Q: The target is an ArsR family transcriptional regulator from Sulfolobaceae.

Target sequence: MTAKELLNPSILKILYILFKEGEINISKLAKETKLNYSTLLKYIEILEQKKLIEVIRGDRSKIIRLNYANPKVIILKNLFEELEDI

Starting minibinder: MLEKLLKKFLRAAKEGDEKEAFKAMKEIVKEMKKEVGLDDEIEEKIYRILVLIYSLVKLFDGPTEEDIDELAEVLTKIFEKIIKKIKKRKQ

A model of the two together, with the target as the first chain:
Amino acid sequence: MTAKELLNPSILKILYILFKEGEINISKLAKETKLNYSTLLKYIEILEQKKLIEVIRGDRSKIIRLNYANPKVIILKNLFEELEDI
Amino acid sequence: MLEKLLKKFLRAAKEGDEKEAFKAMKEIVKEMKKEVGLDDEIEEKIYRILVLIYSLVKLFDGPTEEDIDELAEVLTKIFEKIIKKIKKRKQ
């Protein structure tokens, strides 16, 4: 993932919602981002491939959360916290 | 202009030039002070935000020059929103 892809408004919105919610099912994430399902799936695949998120796949649902084992995610968390506090 | 300074900062970050990145950070803060008053606590938070952005640029695959232009546009909107938020507090 390039820095451009990370700073894409839709990707930032996904990451910010995950930061705020902790974890969320994909249907609710689509509603909150206002993205159509196919577009959201493309971004989820990118974010998962880059290890920024985890996707927990159940029988009927996908649960999405930030991958806090990744140092890039820790830096993103700190950035989101500073942006909220300022 | 804020966007030009953000491009300068992002290029320095891409190249790992900490001295030039910090110089650009000071210029960004100075430019923001033309728009809104910054107390010491807010100014320090802006520097922390810029350091975090520097770290993200360093950790992701190196951006192209085209990426720098697009990143600068996104960051300009973020910093304009920060300025607006600071102005709203001072009303």
């Amino acid at each position: 993932m390039t820095a451009k892809e990370l700073l894409n408004p839709s990707i930032l919105k996904i990451l910010y919602i995950l930061f705020k919610e902790g974890e969320i099912n994909i249907s609710k994430l689509a509603k909150e981002t206002k993205l159509n399902y196919s577009t959201l799936l493309k971004y989820i695949e990118i974010l998962e491939q880059k290890k920024l998120i985890e996707v927990i796949r159940g029988d009927r649902s996908k649960i999405i959360r930030l991958n806090y084992a990744n140092p890039k995610v820790i830096i993103l968390k700190n950035l989101f916290e500073e942006l909220e506090d300022i | 202009m804020l966007e030009k300074l953000l491009k300068k900062f992002l290029r320095a970050a891409k190249e790992g030039d900490e001295k030039e990145a910090f110089k650009a950070m000071k210029e960004i803060v100075k430019e923001m002070k033309k728009e809104v008053g910054l107390d010491d606590e807010i100014e320090e938070k802006i520097y922390r935000i810029l350091v975090l952005i520097y770290s993200l640029v360093k950790l992701f695959d190196g951006p192209t020059e085209e990426d720098i232009d697009e990143l600068a546009e996104v960051l300009t909107k973020i910093f304009e929103k920060i300025i607006k938020k600071i102005k709203k507090r001072k009303q």

A: All structures and effects on binding here are computed predictions, presumably reasonable guesses, but not measurements.

Q: What does Pro63→Ala do in the binder's loop, where proline rests against target Ala3?

A: Predicted binding is essentially unchanged, so the starting design remains the incumbent. Alanine only grazes target Ala3, suggesting that the proline's contact matters little.

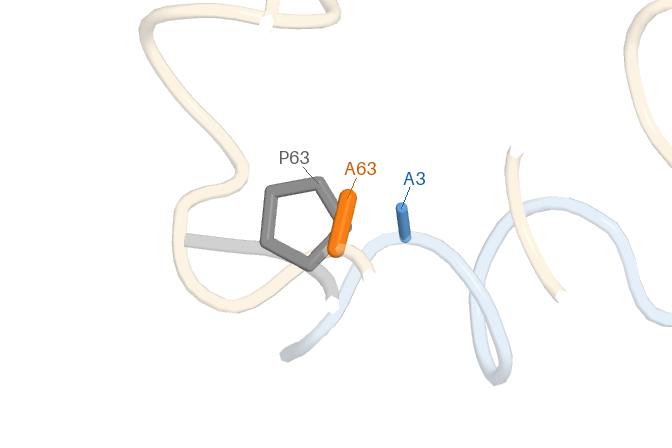
Pro63→Ala beside target Ala3, with the old side chain gray, the new one orange and target residues blue. These views use one predicted model apiece and draw its polar contacts as dashes; only those that persist from model to model count as bonds in the text.

Q: What about Asp61→Glu/Val74→Lys? The loop aspartate brushes target Met1, Thr2 and Ala3, and the valine in helix 4 brushes target Leu7 and Leu12.

A: This design ranks better and becomes the incumbent. Glu61 makes only faint contact, while Lys74 and binder Glu70 now pack against target Leu7. Lysine's long hydrocarbon stem may cover that leucine better, but neither change can be credited alone.

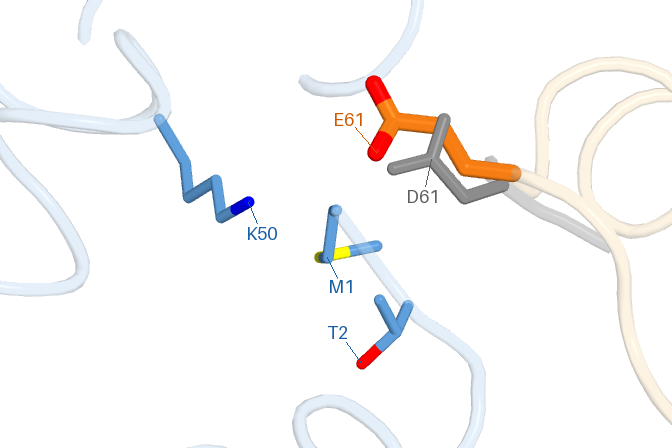
Asp61→Glu with target Met1, Thr2 and Lys50.

Q: And Ile42→Asp/Ile49→Arg in helix 3? Ile42 skims target Ile86, and Ile49 sits against target Glu82, Leu83 and Ile86.

A: Predicted binding is greatly reduced, and the pair is dropped. The binder cannot be placed reliably. Charges beside a largely hydrophobic patch are a plausible cause, though the two effects cannot be separated.

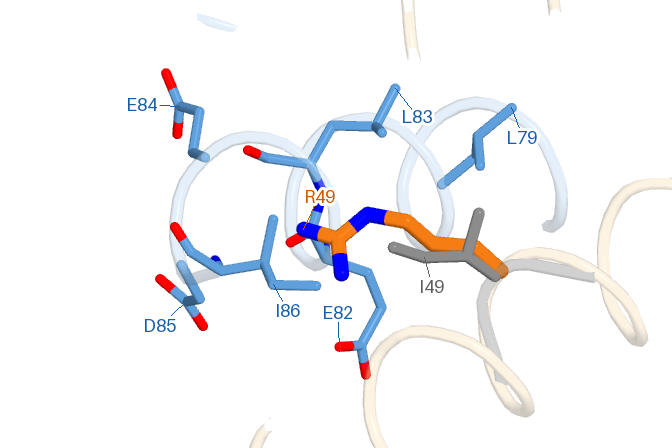
Ile49→Arg, overlaid on the earlier design's pose, with target Leu79, Glu82, Leu83 and Ile86.

Q: How does Ile49→Phe/Leu56→Met fare? Leu56, also in helix 3, contacts target Ile75 and Leu76.

A: It ranks far worse than the incumbent, with no trustworthy binding arrangement. Both replacements are hydrophobic, so size or shape may be the trouble at either position.

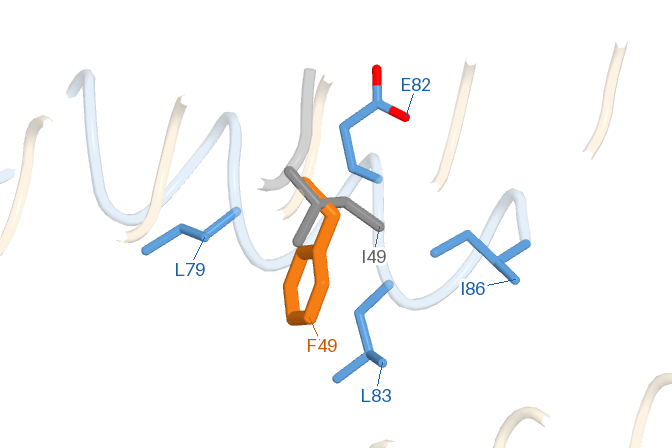
Ile49→Phe with target Leu79, Glu82, Leu83 and Ile86.

Q: Ile78 in helix 4 just reaches target Leu83. What happens with Ile78→His?

A: The modelled interface deteriorates, so isoleucine stays. Histidine finds no consistent target contact and may be too polar for this spot.

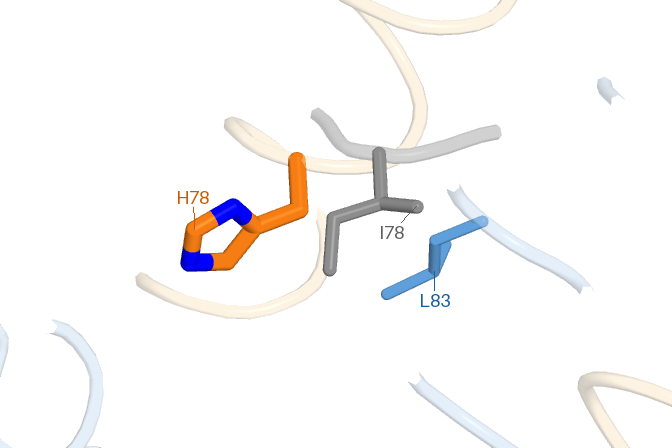
Ile78→His with target Leu83.

Q: What about Ile49→Leu alone, against target Glu82, Leu83 and Ile86?

A: It is predicted to be very harmful. Leucine contacts target Leu79 and Leu83, and binder Leu52 gains target Glu82, but binder Ile53 loses target Leu79 and binder Glu70 loses target Leu7. Merely moving a methyl branch seems to disturb the wider fit, suggesting that this site needs isoleucine's shape.

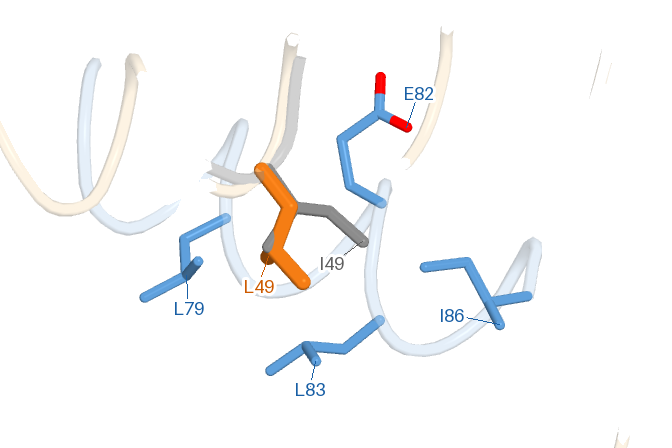
Ile49→Leu with target Leu79, Glu82, Leu83 and Ile86.

Q: Lys45 in helix 3 lies against target Ile86. How does Lys45→His do?

A: The design ranks worse and is set aside. Histidine hydrogen-bonds to target Glu82 and packs against target Asp85 and Ile86, so the contacts do not explain the decline. Losing a positive charge near these acidic residues might.

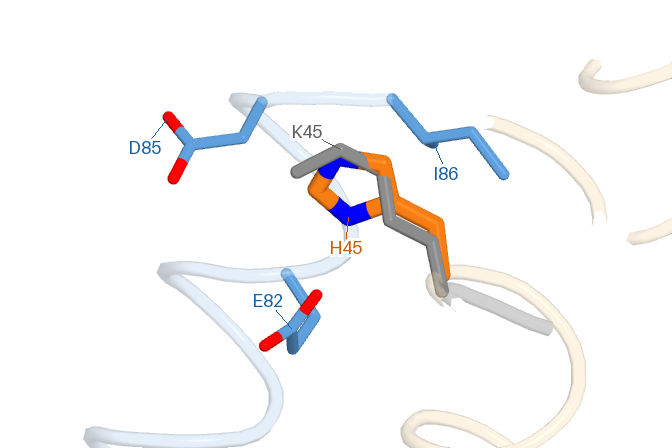
Lys45→His with target Glu82, Asp85 and Ile86.

Q: And Ile46→Leu next door, where isoleucine lightly touches target Ile86?

A: Predicted binding is about the same, and the incumbent stays. Leucine sits more fully against target Ile86, but binder Lys85 loses its hydrogen bond to that residue's backbone, perhaps cancelling the gain.

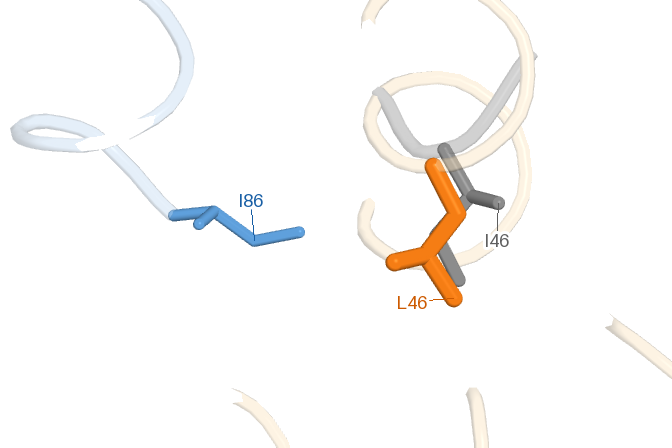
Ile46→Leu with target Ile86.

Q: Leu52 in helix 3 spans target Ile75, Asn78 and Leu79. What comes of Leu52→Ile?

A: Predicted binding is reduced. Isoleucine keeps only target Asn78 and Leu79, while binder Ile49 and Ile53 lose hydrophobic contacts. Branching nearer the backbone may shift the helix's packing, a cost that new contacts near the target's N-terminus apparently do not repay.

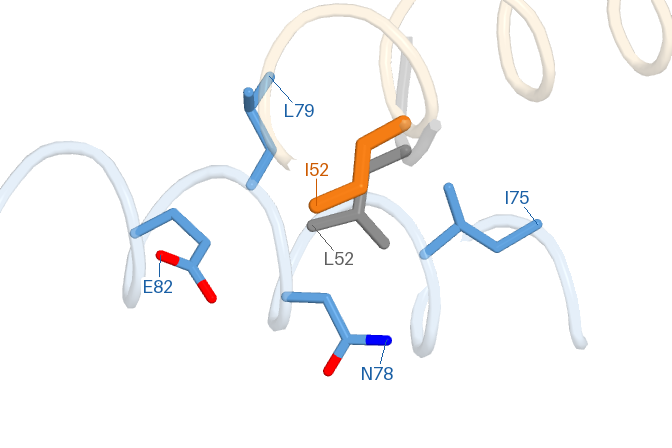
Leu52→Ile with target Ile75, Asn78, Leu79 and Glu82.

Q: What does Leu56→Val do, where leucine meets target Ile75 and Leu76?

A: It is predicted to be harmless here, but is not carried forward. The shorter valine scarcely reaches the target, and new contacts from binder Leu52, Phe60 and Glu61 may compensate.

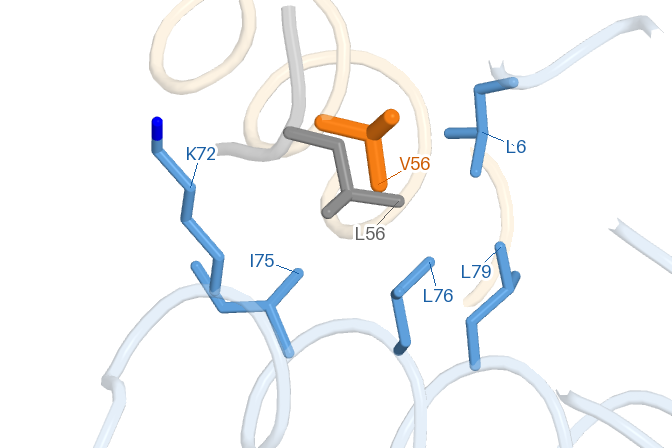
Leu56→Val with target Leu6, Ile75, Leu76 and Leu79.

Q: Asp69 in helix 4 has no stable target contact. What about Asp69→Lys?

A: The modelled interface improves, making this the incumbent. Lys69 has no stable target contact either. Elsewhere, binder Asp67 forms a salt bridge with target Lys4, binder Phe60 gains target Thr2, and binder Leu56 loses target Leu76. The benefit is presumably indirect, perhaps from easing repulsion in an acidic stretch of the binder.

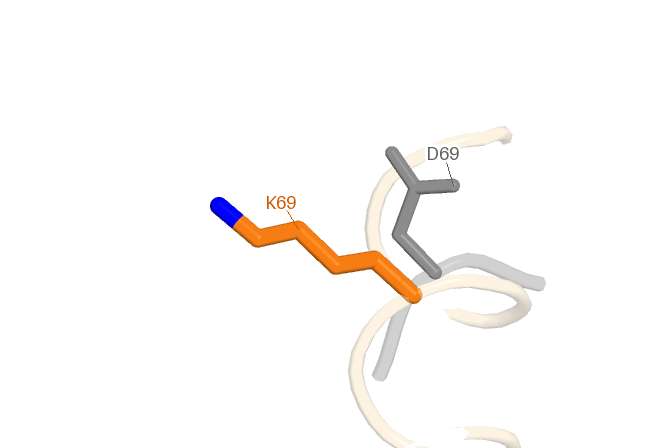
Asp69→Lys, with no target residue near enough to draw.

Q: Lys45 now forms a salt bridge with target Asp85 besides touching target Ile86. How does Lys45→Ala compare?

A: It ranks worse, so lysine stays. Alanine still touches target Ile86 but cannot form the salt bridge. As with histidine, the result suggests a preference for positive charge here.

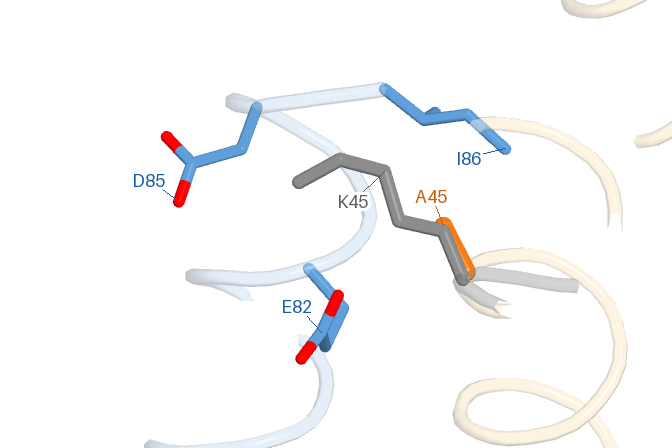
Lys45→Ala with target Glu82, Asp85 and Ile86.

Q: And Leu56→Val on this incumbent, where leucine leans on target Ile75?

A: This time predicted binding is reduced. Valine again makes only glancing contact, binder Phe60 trades target Thr2 and Ala3 for target Lys72 and Leu76, and binder Asp67 loses its salt bridge. Whether a shorter side chain is tolerated seems to depend on the surrounding design.

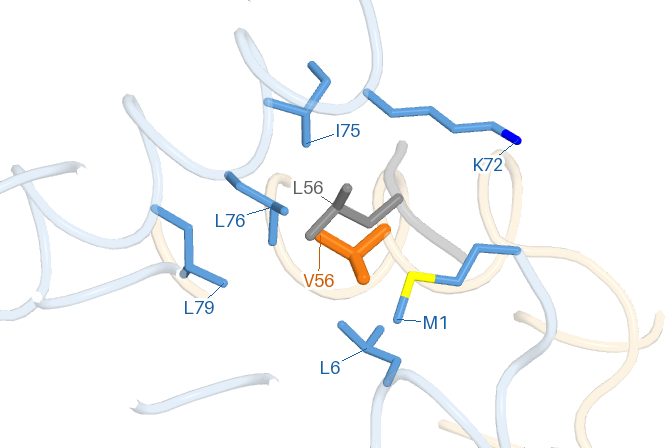
Leu56→Val with target Met1, Leu6, Ile75, Leu76 and Leu79.

Q: What about Pro63→Val, now that this loop proline has no lasting target contact?

A: The ranking hardly moves, and proline is retained. Valine does not engage the target either, which fits a tolerant position.

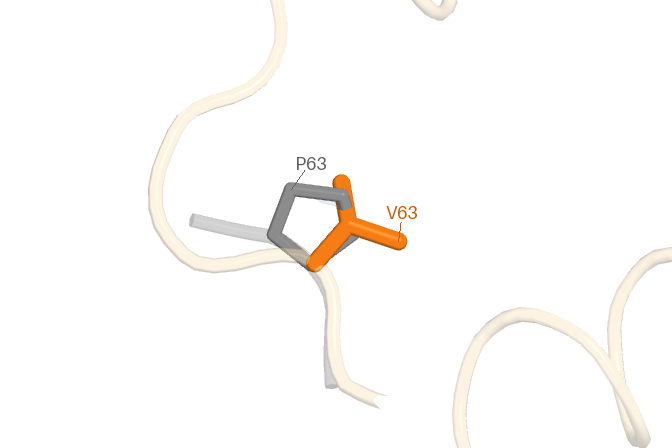
Pro63→Val, with no target residue close enough to show.

Q: Lys84 in helix 4 also lacks a regular target partner. What does Lys84→Glu do?

A: It leaves predicted binding unchanged and is not kept. Glutamate likewise finds no partner, probably explaining why the charge reversal matters little.

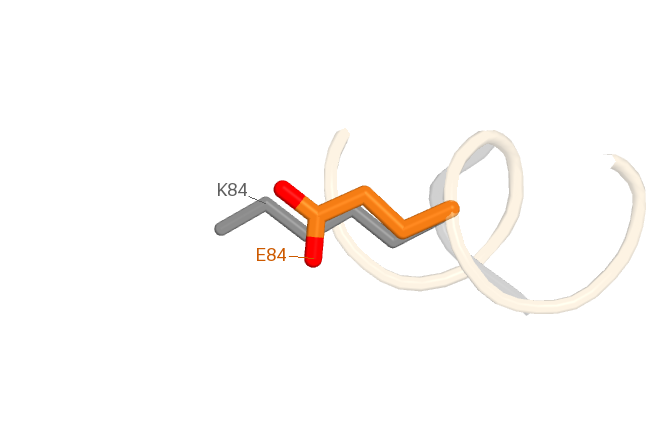
Lys84→Glu, with no target residue within drawing range.

Q: How about Glu61→Lys/Leu71→Gln? Glu61 shares a backbone hydrogen bond with target Met1, and Leu71 in helix 4 rests on target Leu7.

A: The modelled interface deteriorates sharply. Gln71 contacts target Ala3, Lys4 and Leu7, but Lys61 disengages, binder Phe60 and Asp67 lose target Ala3, and binder Lys45 loses its salt bridge. A loosened loop, a polar amide on a hydrophobic patch, or both could be responsible.

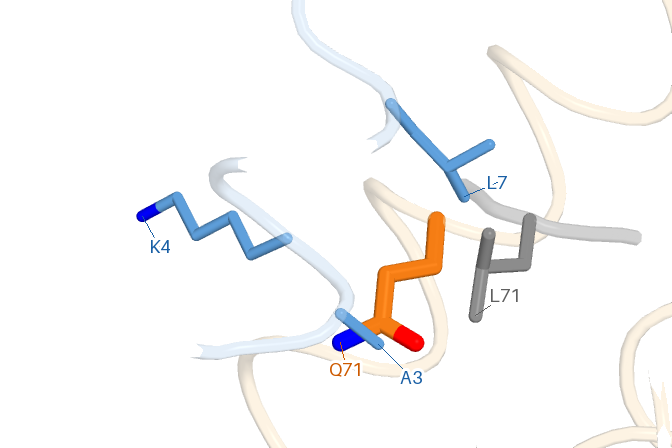
Leu71→Gln with target Ala3, Lys4 and Leu7.

Q: Phe60 in the loop covers target Met1, Thr2, Ala3 and Leu6. What happens with Phe60→Leu?

A: Predicted binding is improved, and this becomes the incumbent. Leucine keeps the same partners, and binder Glu61 now packs against target Met1. The smaller side chain may let the loop settle more snugly.

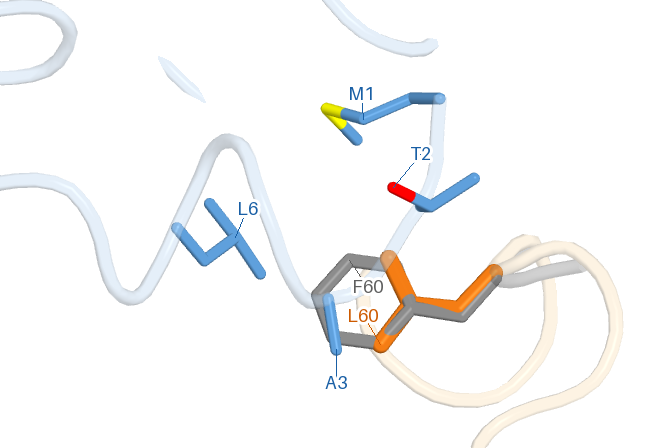
Phe60→Leu with target Met1, Thr2, Ala3 and Leu6.

Q: Which design is best overall?

A: The one carrying Phe60→Leu/Asp61→Glu/Asp69→Lys/Val74→Lys, which ranks far better than the start and has a confidently predicted interface.

Its sequence: MLEKLLKKFLRAAKEGDEKEAFKAMKEIVKEMKKEVGLDDEIEEKIYRILVLIYSLVKLLEGPTEEDIKELAEKLTKIFEKIIKKIKKRKQ

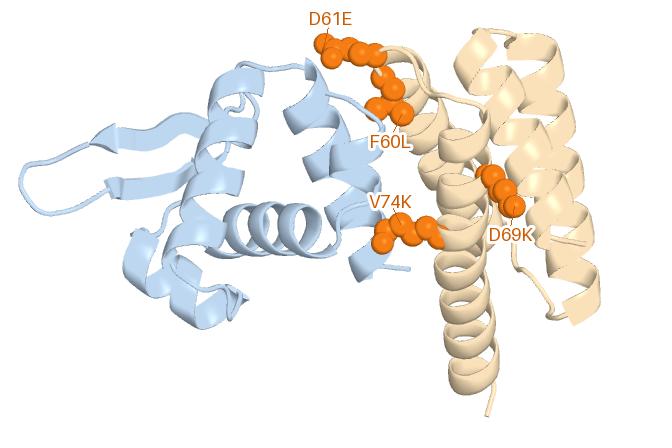
The final complex, with the target pale blue, the binder pale orange and side chains that differ from the start as orange spheres.

Q: What does this target want from a binder?

A: The predictions favor closely fitted aliphatic side chains along helix 3: Ile49 against target Glu82, Leu83 and Ile86, Leu52 and Ile53 against target Leu79, and Leu56 against target Ile75 and Leu76. Positive residues border this patch, with Lys45 near the target's acidic end, Arg48 pairing with target Glu82, and Lys85 and Arg89 hydrogen-bonding to the target's C-terminal backbone.

At the target's N-terminus, they favor leucine over phenylalanine at binder position 60, along with the pair of Glu61 beside target Met1 and Lys74 joining binder Leu71 on target Leu7. Away from the interface, lysine is preferred to aspartate at binder position 69.

In the binder, they argue against swapping leucine and isoleucine at 49 or 52, shortening Leu56, removing the charge at 45, placing histidine at 78, or combining Lys61 with Gln71.